# Side-chain replacements in a minibinder against lipoate–protein ligase

The target was a lipoate–protein ligase from Methanosarcinales, or possibly one domain of it.

Target sequence: MVFEDYLKGIYKSKGGIIRSFLKVDKGKITDITFSGDFFLLPEDAIDLITQRLIGTDTEKDSIRYVVEDVYKTEKILSPGTTPEDFTRSIMQAIGGT

Starting binder, 80 residues: NQEGEFSEDEIEFYQALLKFLEELIKRVEENEKKSPETRARLKRELREQRELLERFIEEGDEEGIEEAKERIRRIIRELQ

Co-folded model of the target and the binder:
Amino acid sequence: MVFEDYLKGIYKSKGGIIRSFLKVDKGKITDITFSGDFFLLPEDAIDLITQRLIGTDTEKDSIRYVVEDVYKTEKILSPGTTPEDFTRSIMQAIGGT
Amino acid sequence: NQEGEFSEDEIEFYQALLKFLEELIKRVEENEKKSPETRARLKRELREQRELLERFIEEGDEEGIEEAKERIRRIIRELQ
């Protein structure tokens, strides 16, 4: 998929590269997707992470809280990868385009 | 650094991945959405990848490790 108009982030976690692609409007995430070679169970939990991030303020603690909450709710297993790592990928997209 | 030697961070991740495989095998067994035949096949494939991964880590075989990781990813996608 081509993401020409998206903010793009990358962060190398111990468990794999996390690439993020997002749009921001009025300080909130309006669209987001991830790719990379990290391991995640349940695999469909990544979709819930993206859904929950829609409407989240583009502030680091707000983003981390959402990802942490999904990790707890879905009992995510992701060797070498953490909610902080996803957050860092997103924050790079916001601050480093 | 010596040929085939992995960093402490790499070894730590590989050990975490081996434990993750044990949890994944349990989740395959408990997955009521898959047929008994599919669950048996996936468990067999995962045990095979675990054995291969252990061997590749000991041998320092980076190419083997990456192939095992990709096969594990494919199994996880099928589990959905």

The site was made of target loops, with hydrophobic Phe39, Leu41, Leu77 and Pro79 alongside charged Lys14, Asp37 and Glu43. The binder met it with helices 1 and 3 and its terminal residue. All structures and binding outcomes here were predicted by computer, and none was measured. Each step made a replacement in the parent sequence, meaning the best design up to that point.

## Step 1: D9S

With D9S in place, the binder was predicted to match the parent sequence. On helix 1, Asp9 had rested against target Lys14, and serine hydrogen-bonded to it. Binder Arg27 and Arg73 gained salt bridges to target Glu43 and Asp37, respectively, without net benefit. Asp9 stayed.

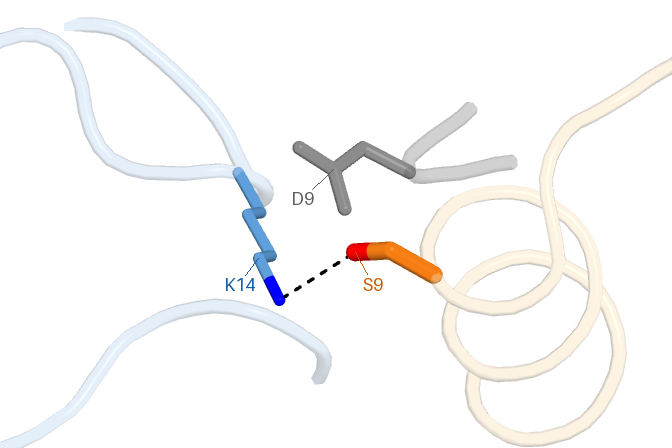
D9S beside target Lys14, with the old side chain gray, the new one orange and the target blue. Each close-up shows one of several predicted models, with close polar atoms joined by dashes; the discussion ignores those that don't recur across predictions.

## Step 2: R73M

If R73M was introduced, binding was expected to stay about the same. On helix 3, methionine lost arginine's hydrogen bond to the target Asp37 backbone, but still touched Asp37 and Phe39 and also reached Phe38. Added packing may have offset the lost bond. Arg73 was retained.

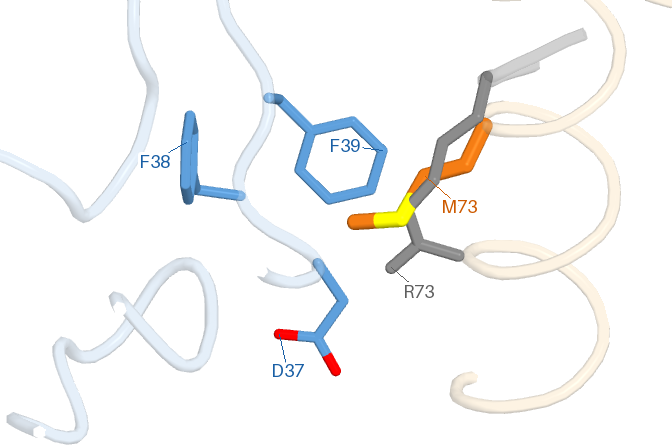
R73M with target Asp37, Phe38 and Phe39.

## Step 3: L17I

Once L17I was introduced, the design became a weaker binder in the prediction. Leu17 on helix 1 had lain against target Phe39, whereas isoleucine touched Pro79 instead. Branching nearer the backbone probably spoiled the fit against the aromatic ring, and leucine was kept.

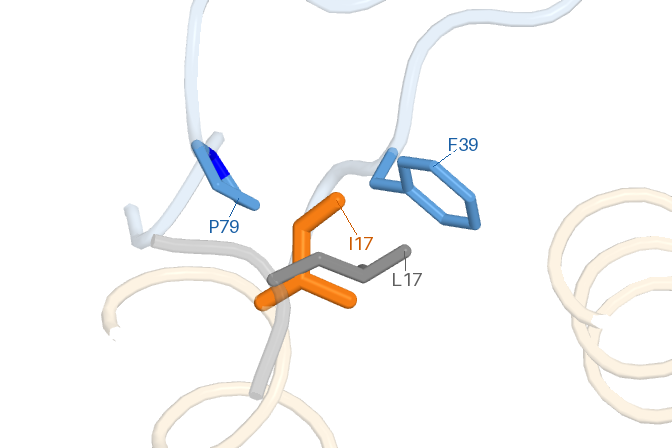
L17I with target Phe39 and Pro79.

## Step 4: F20Y

Predicted binding after F20Y remained comparable. Phe20 on helix 1 spanned target Phe39, Leu41, Leu77 and Pro79. Tyrosine exchanged the Leu77 contact for Leu40, while binder Arg73 gained a salt bridge to target Asp37. Either ring seemed able to cover this hydrophobic patch, and Phe20 stayed.

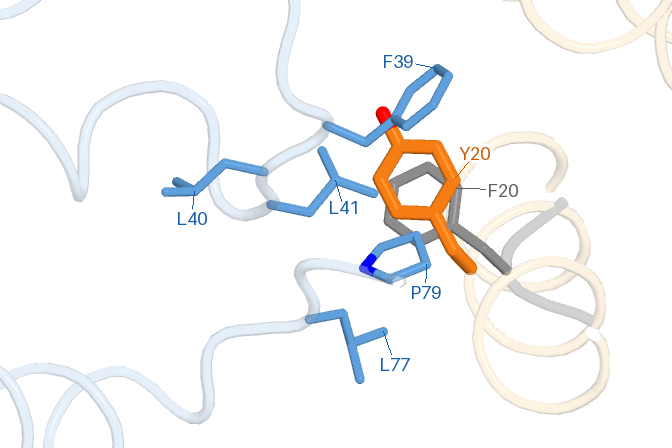
F20Y with target Phe39, Leu40, Leu41, Leu77 and Pro79.

## Step 5: Q80N

Given Q80N, the variant was expected to equal the parent sequence in binding. The binder's terminal loop residue lay against target Glu43 with either amide, suggesting that a shorter side chain was tolerated. The replacement was not carried forward.

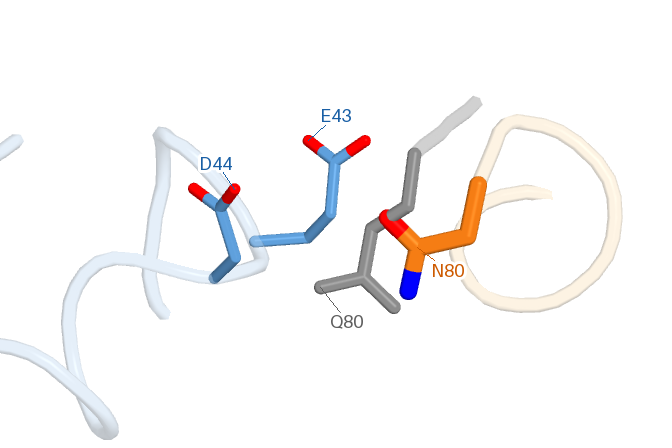
Q80N with target Glu43 and Asp44.

## Step 6: K69R

With K69R in place, the binder was predicted to underperform the parent sequence. On helix 3, arginine preserved lysine's contact with target Phe39 and added a hydrogen bond to the target Gly15 backbone. These contacts did not explain the decline. Lys69 was kept.

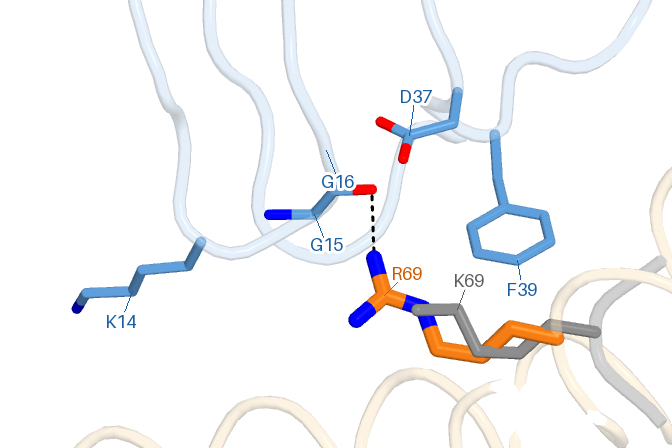
K69R with target Lys14, Gly15, Gly16, Asp37 and Phe39.

## Step 7: L24I

If L24I was introduced, binding was expected to improve. Leu24 on helix 1 had sat against target Leu41, which isoleucine only grazed. Meanwhile, binder Arg27 reached target Leu77, and binder Arg77 formed a salt bridge with target Glu43. The benefit may therefore have come from the surrounding interface settling differently. This variant became the parent sequence.

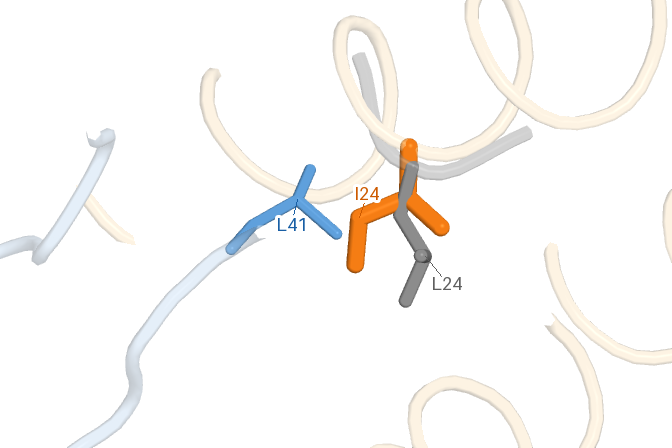
L24I with target Leu41.

## Step 8: Q80F

Once Q80F was introduced, predicted binding became far weaker. The terminal glutamine had only brushed target Glu43 and Asp44, while phenylalanine leaned on Leu41. Binder Ala16 gained contact with target Pro79, but binder Arg27 lost its hold on target Lys75 and Leu77, and binder Arg77 lost its salt bridge. The bulky ring may have disturbed its neighbours. Gln80 stayed.

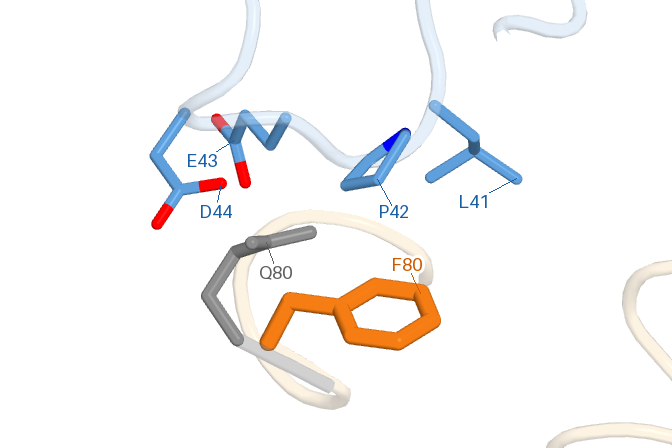
Q80F with target Leu41, Pro42, Glu43 and Asp44.

## Step 9: Q80Y

Computed binding after Q80Y deteriorated. Tyrosine traded glutamine's light contact with the acidic target residues for Leu41 and Pro42. The penalty was smaller than with phenylalanine, but both results suggested that a small amide suited the terminus better than a ring. Glutamine was again retained.

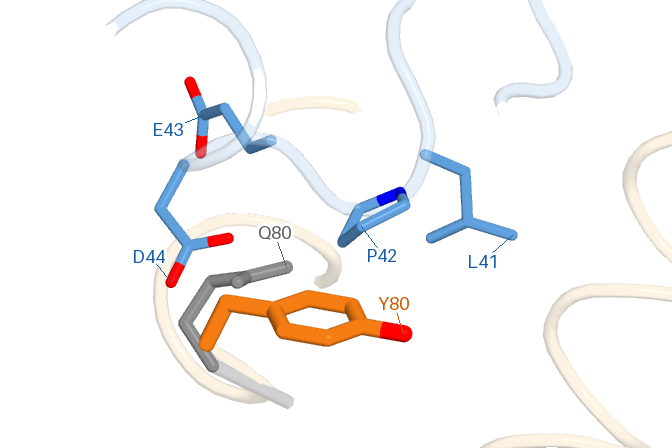
Q80Y with target Leu41, Pro42, Glu43 and Asp44.

## Step 10: R27Y

Given R27Y, the variant was expected to bind about as well as the parent sequence. Arg27 on helix 1 had hydrogen-bonded to the target backbone at Leu41 and Lys75 and touched Leu41 and Leu77. Tyrosine kept only the packing against Leu41. A new salt bridge from binder Glu12 to target Lys14 may have compensated. Arg27 stayed.

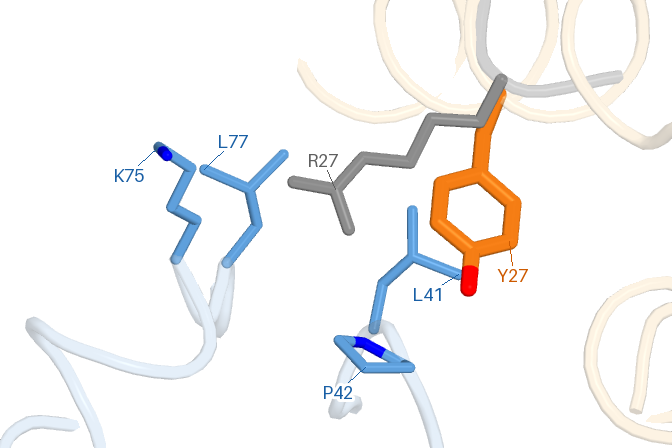
R27Y with target Leu41, Pro42, Lys75 and Leu77.

## Step 11: E23A

With E23A in place, the binder was predicted to outbind the parent sequence. Glu23 on helix 1 had lain against target Leu77, whereas alanine only skimmed Leu41 and Leu77. Binder Arg27 left target Lys75 and Leu77 and took over the salt bridge to target Glu43 from binder Arg77. Binder Ile76 and Leu79 also gained contact with Glu43.

Removing a negative charge beside hydrophobic residues may have helped, as may freeing Arg27 to turn toward Glu43. E23A+L24I became the parent sequence.

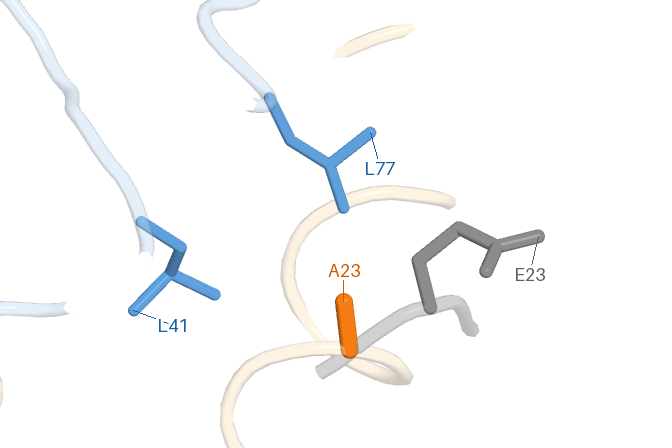
E23A with target Leu41 and Leu77.

## Step 12: F13Y

If F13Y was introduced, binding was expected to weaken. At this helix 1 position, both rings covered target Gly15, Pro79 and Gly80, although binder Ile76 shifted from target Glu43 to Phe39. The hydroxyl may have been costly to bury, but the unchanged local contacts offered no clear cause. Phe13 was kept.

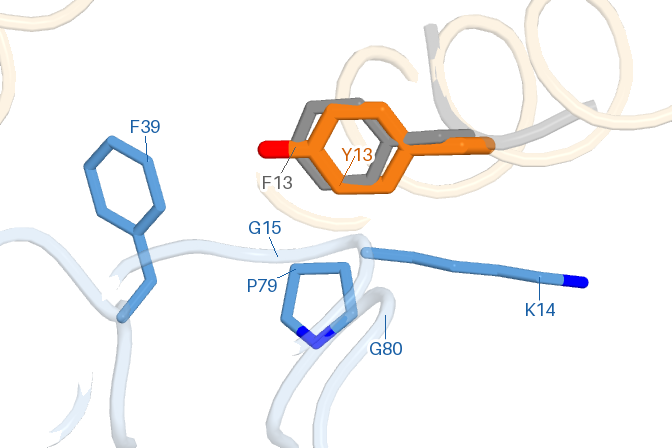
F13Y with target Lys14, Gly15, Phe39, Pro79 and Gly80.

## Step 13: G60H

Once G60H was introduced, the design became a weaker binder in the model. Neither residue at this loop position touched the target consistently. Helix 1 gained contacts with target Lys14 and Pro79, but binder Phe13 lost target Gly80, and binder Arg27 and Leu79 lost target Glu43. Glycine's backbone freedom may have helped position the helices, and it was retained.

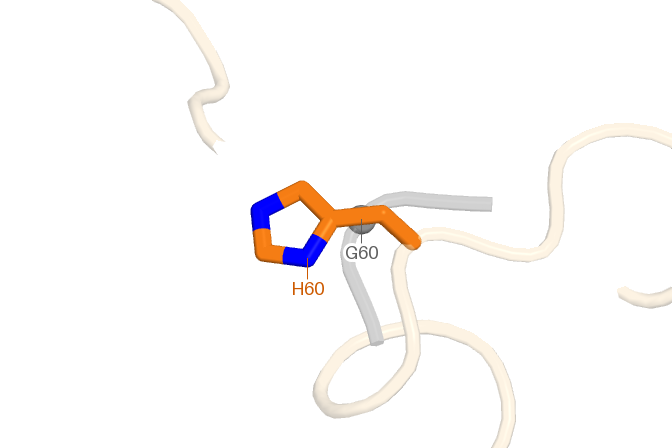
G60H in a binder loop, with no target residue near enough to draw.

## Step 14: R27Y

Predicted binding after R27Y, now made in E23A+L24I, deteriorated. Here Arg27 had touched target Leu41 and Pro42 and formed a salt bridge with Glu43. Tyrosine kept only Leu41, and binder Leu79 also lost Glu43. The same replacement had been neutral in step 10, so arginine's new role probably made it harder to replace. Arg27 stayed.

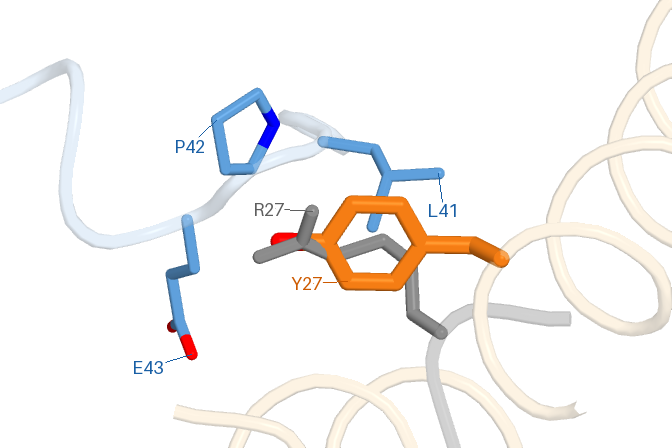
R27Y with target Leu41, Pro42 and Glu43.

## Step 15: I72V

Given I72V, the variant was expected to fall short of the parent sequence in binding. Both side chains reached target Phe39 from helix 3, so no lost partner explained the result. Valine, one carbon smaller, may have filled the space beside the ring less well. Ile72 was kept.

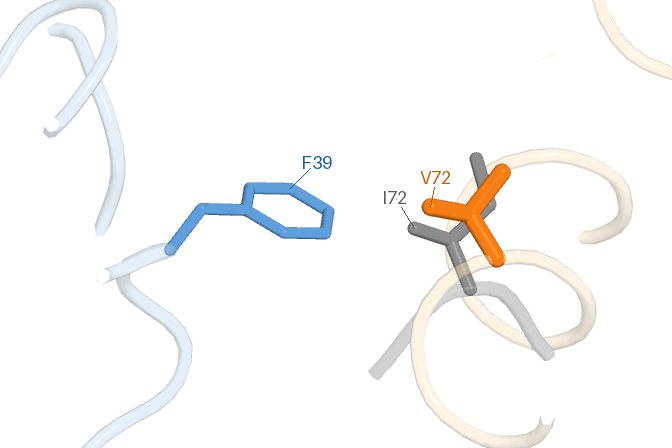
I72V with target Phe39.

## Step 16: I76Q

With I76Q in place, the binder was predicted to underperform the parent sequence by a wide margin. Ile76 on helix 3 had rested against target Glu43. Glutamine hydrogen-bonded to Glu43 and the target Leu40 backbone, but binder Leu79 lost its Glu43 contact and binder Gln80 lost its hydrogen bond to that residue's backbone. The new bonds apparently could not repay these losses and the cost of removing an amide from water. Ile76 stayed.

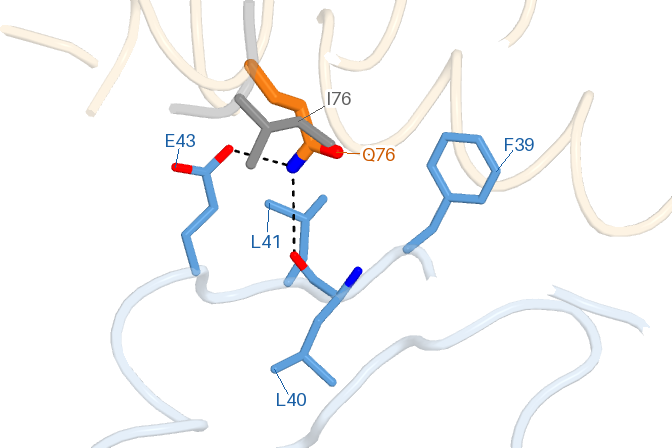
I76Q with target Phe39, Leu40, Leu41 and Glu43.

## Step 17: R27M

If R27M was introduced, binding was expected to weaken greatly. Methionine still touched target Leu41 but gave up Pro42 and the Glu43 salt bridge. Target Glu43 also lost its contact with binder Leu79 and its backbone hydrogen bond with binder Gln80. As in step 14, an uncharged side chain seemed unable to secure this part of the site. Arg27 was retained.

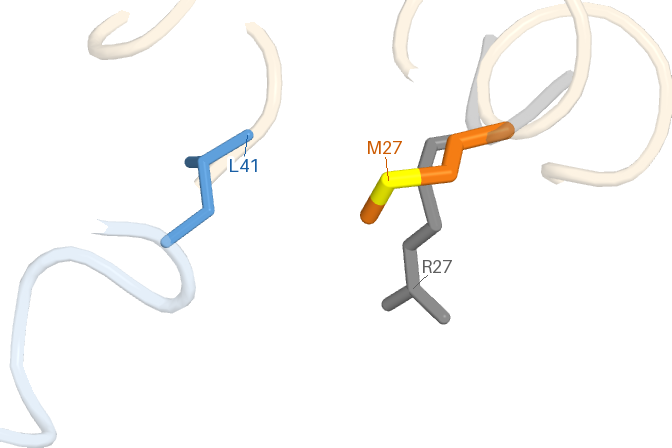
R27M with target Leu41, the old binder overlaid on the new pose.

## The resulting design

The best design was E23A+L24I. It was predicted to bind better than the starting design, and its interface was modelled with confidence.

Final sequence: NQEGEFSEDEIEFYQALLKFLEAIIKRVEENEKKSPETRARLKRELREQRELLERFIEEGDEEGIEEAKERIRRIIRELQ

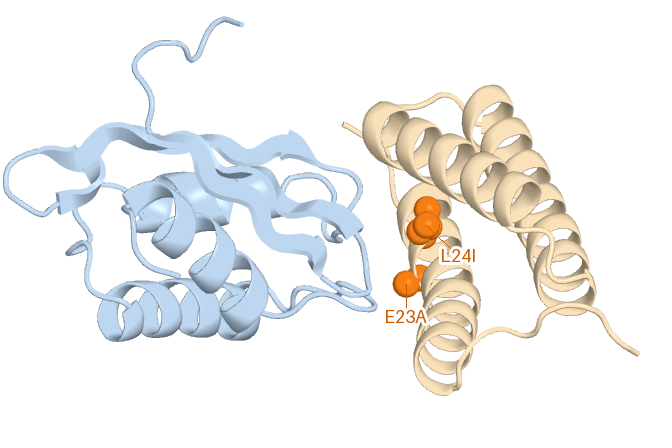
The whole final complex, with the target pale blue, the binder pale orange and the E23A+L24I side chains as orange spheres.

## What this target wants from a binder

The predictions favored a closely fitted hydrophobic face over the target's loops. On the binder, this meant phenylalanine at 13 against target Gly15, Pro79 and Gly80, and phenylalanine or tyrosine at 20 across target Phe39, Leu41 and Pro79. Binder Leu17, Lys69 and Ile72 surrounded target Phe39, and even conservative replacements of them lowered predicted binding. Near target Leu41 and Leu77, alanine was preferred to glutamate at binder position 23, and isoleucine to leucine at 24.

Around target Glu43, the predictions favored binder Arg27 as a charge partner, nonpolar Ile76, and a small amide at position 80, with Leu79 in support. The Arg27 salt bridge seemed valuable alongside E23A+L24I, although its appearance in step 1 had brought no gain. Binder positions 9 and 73 were more forgiving, accepting serine and methionine, respectively, in the starting design.

The changes to avoid, by these predictions, were aromatic rings at binder position 80, glutamine at 76, histidine in place of loop Gly60, and loss of Arg27 once Ala23 was present. An added hydrogen bond alone was no sign of better predicted binding.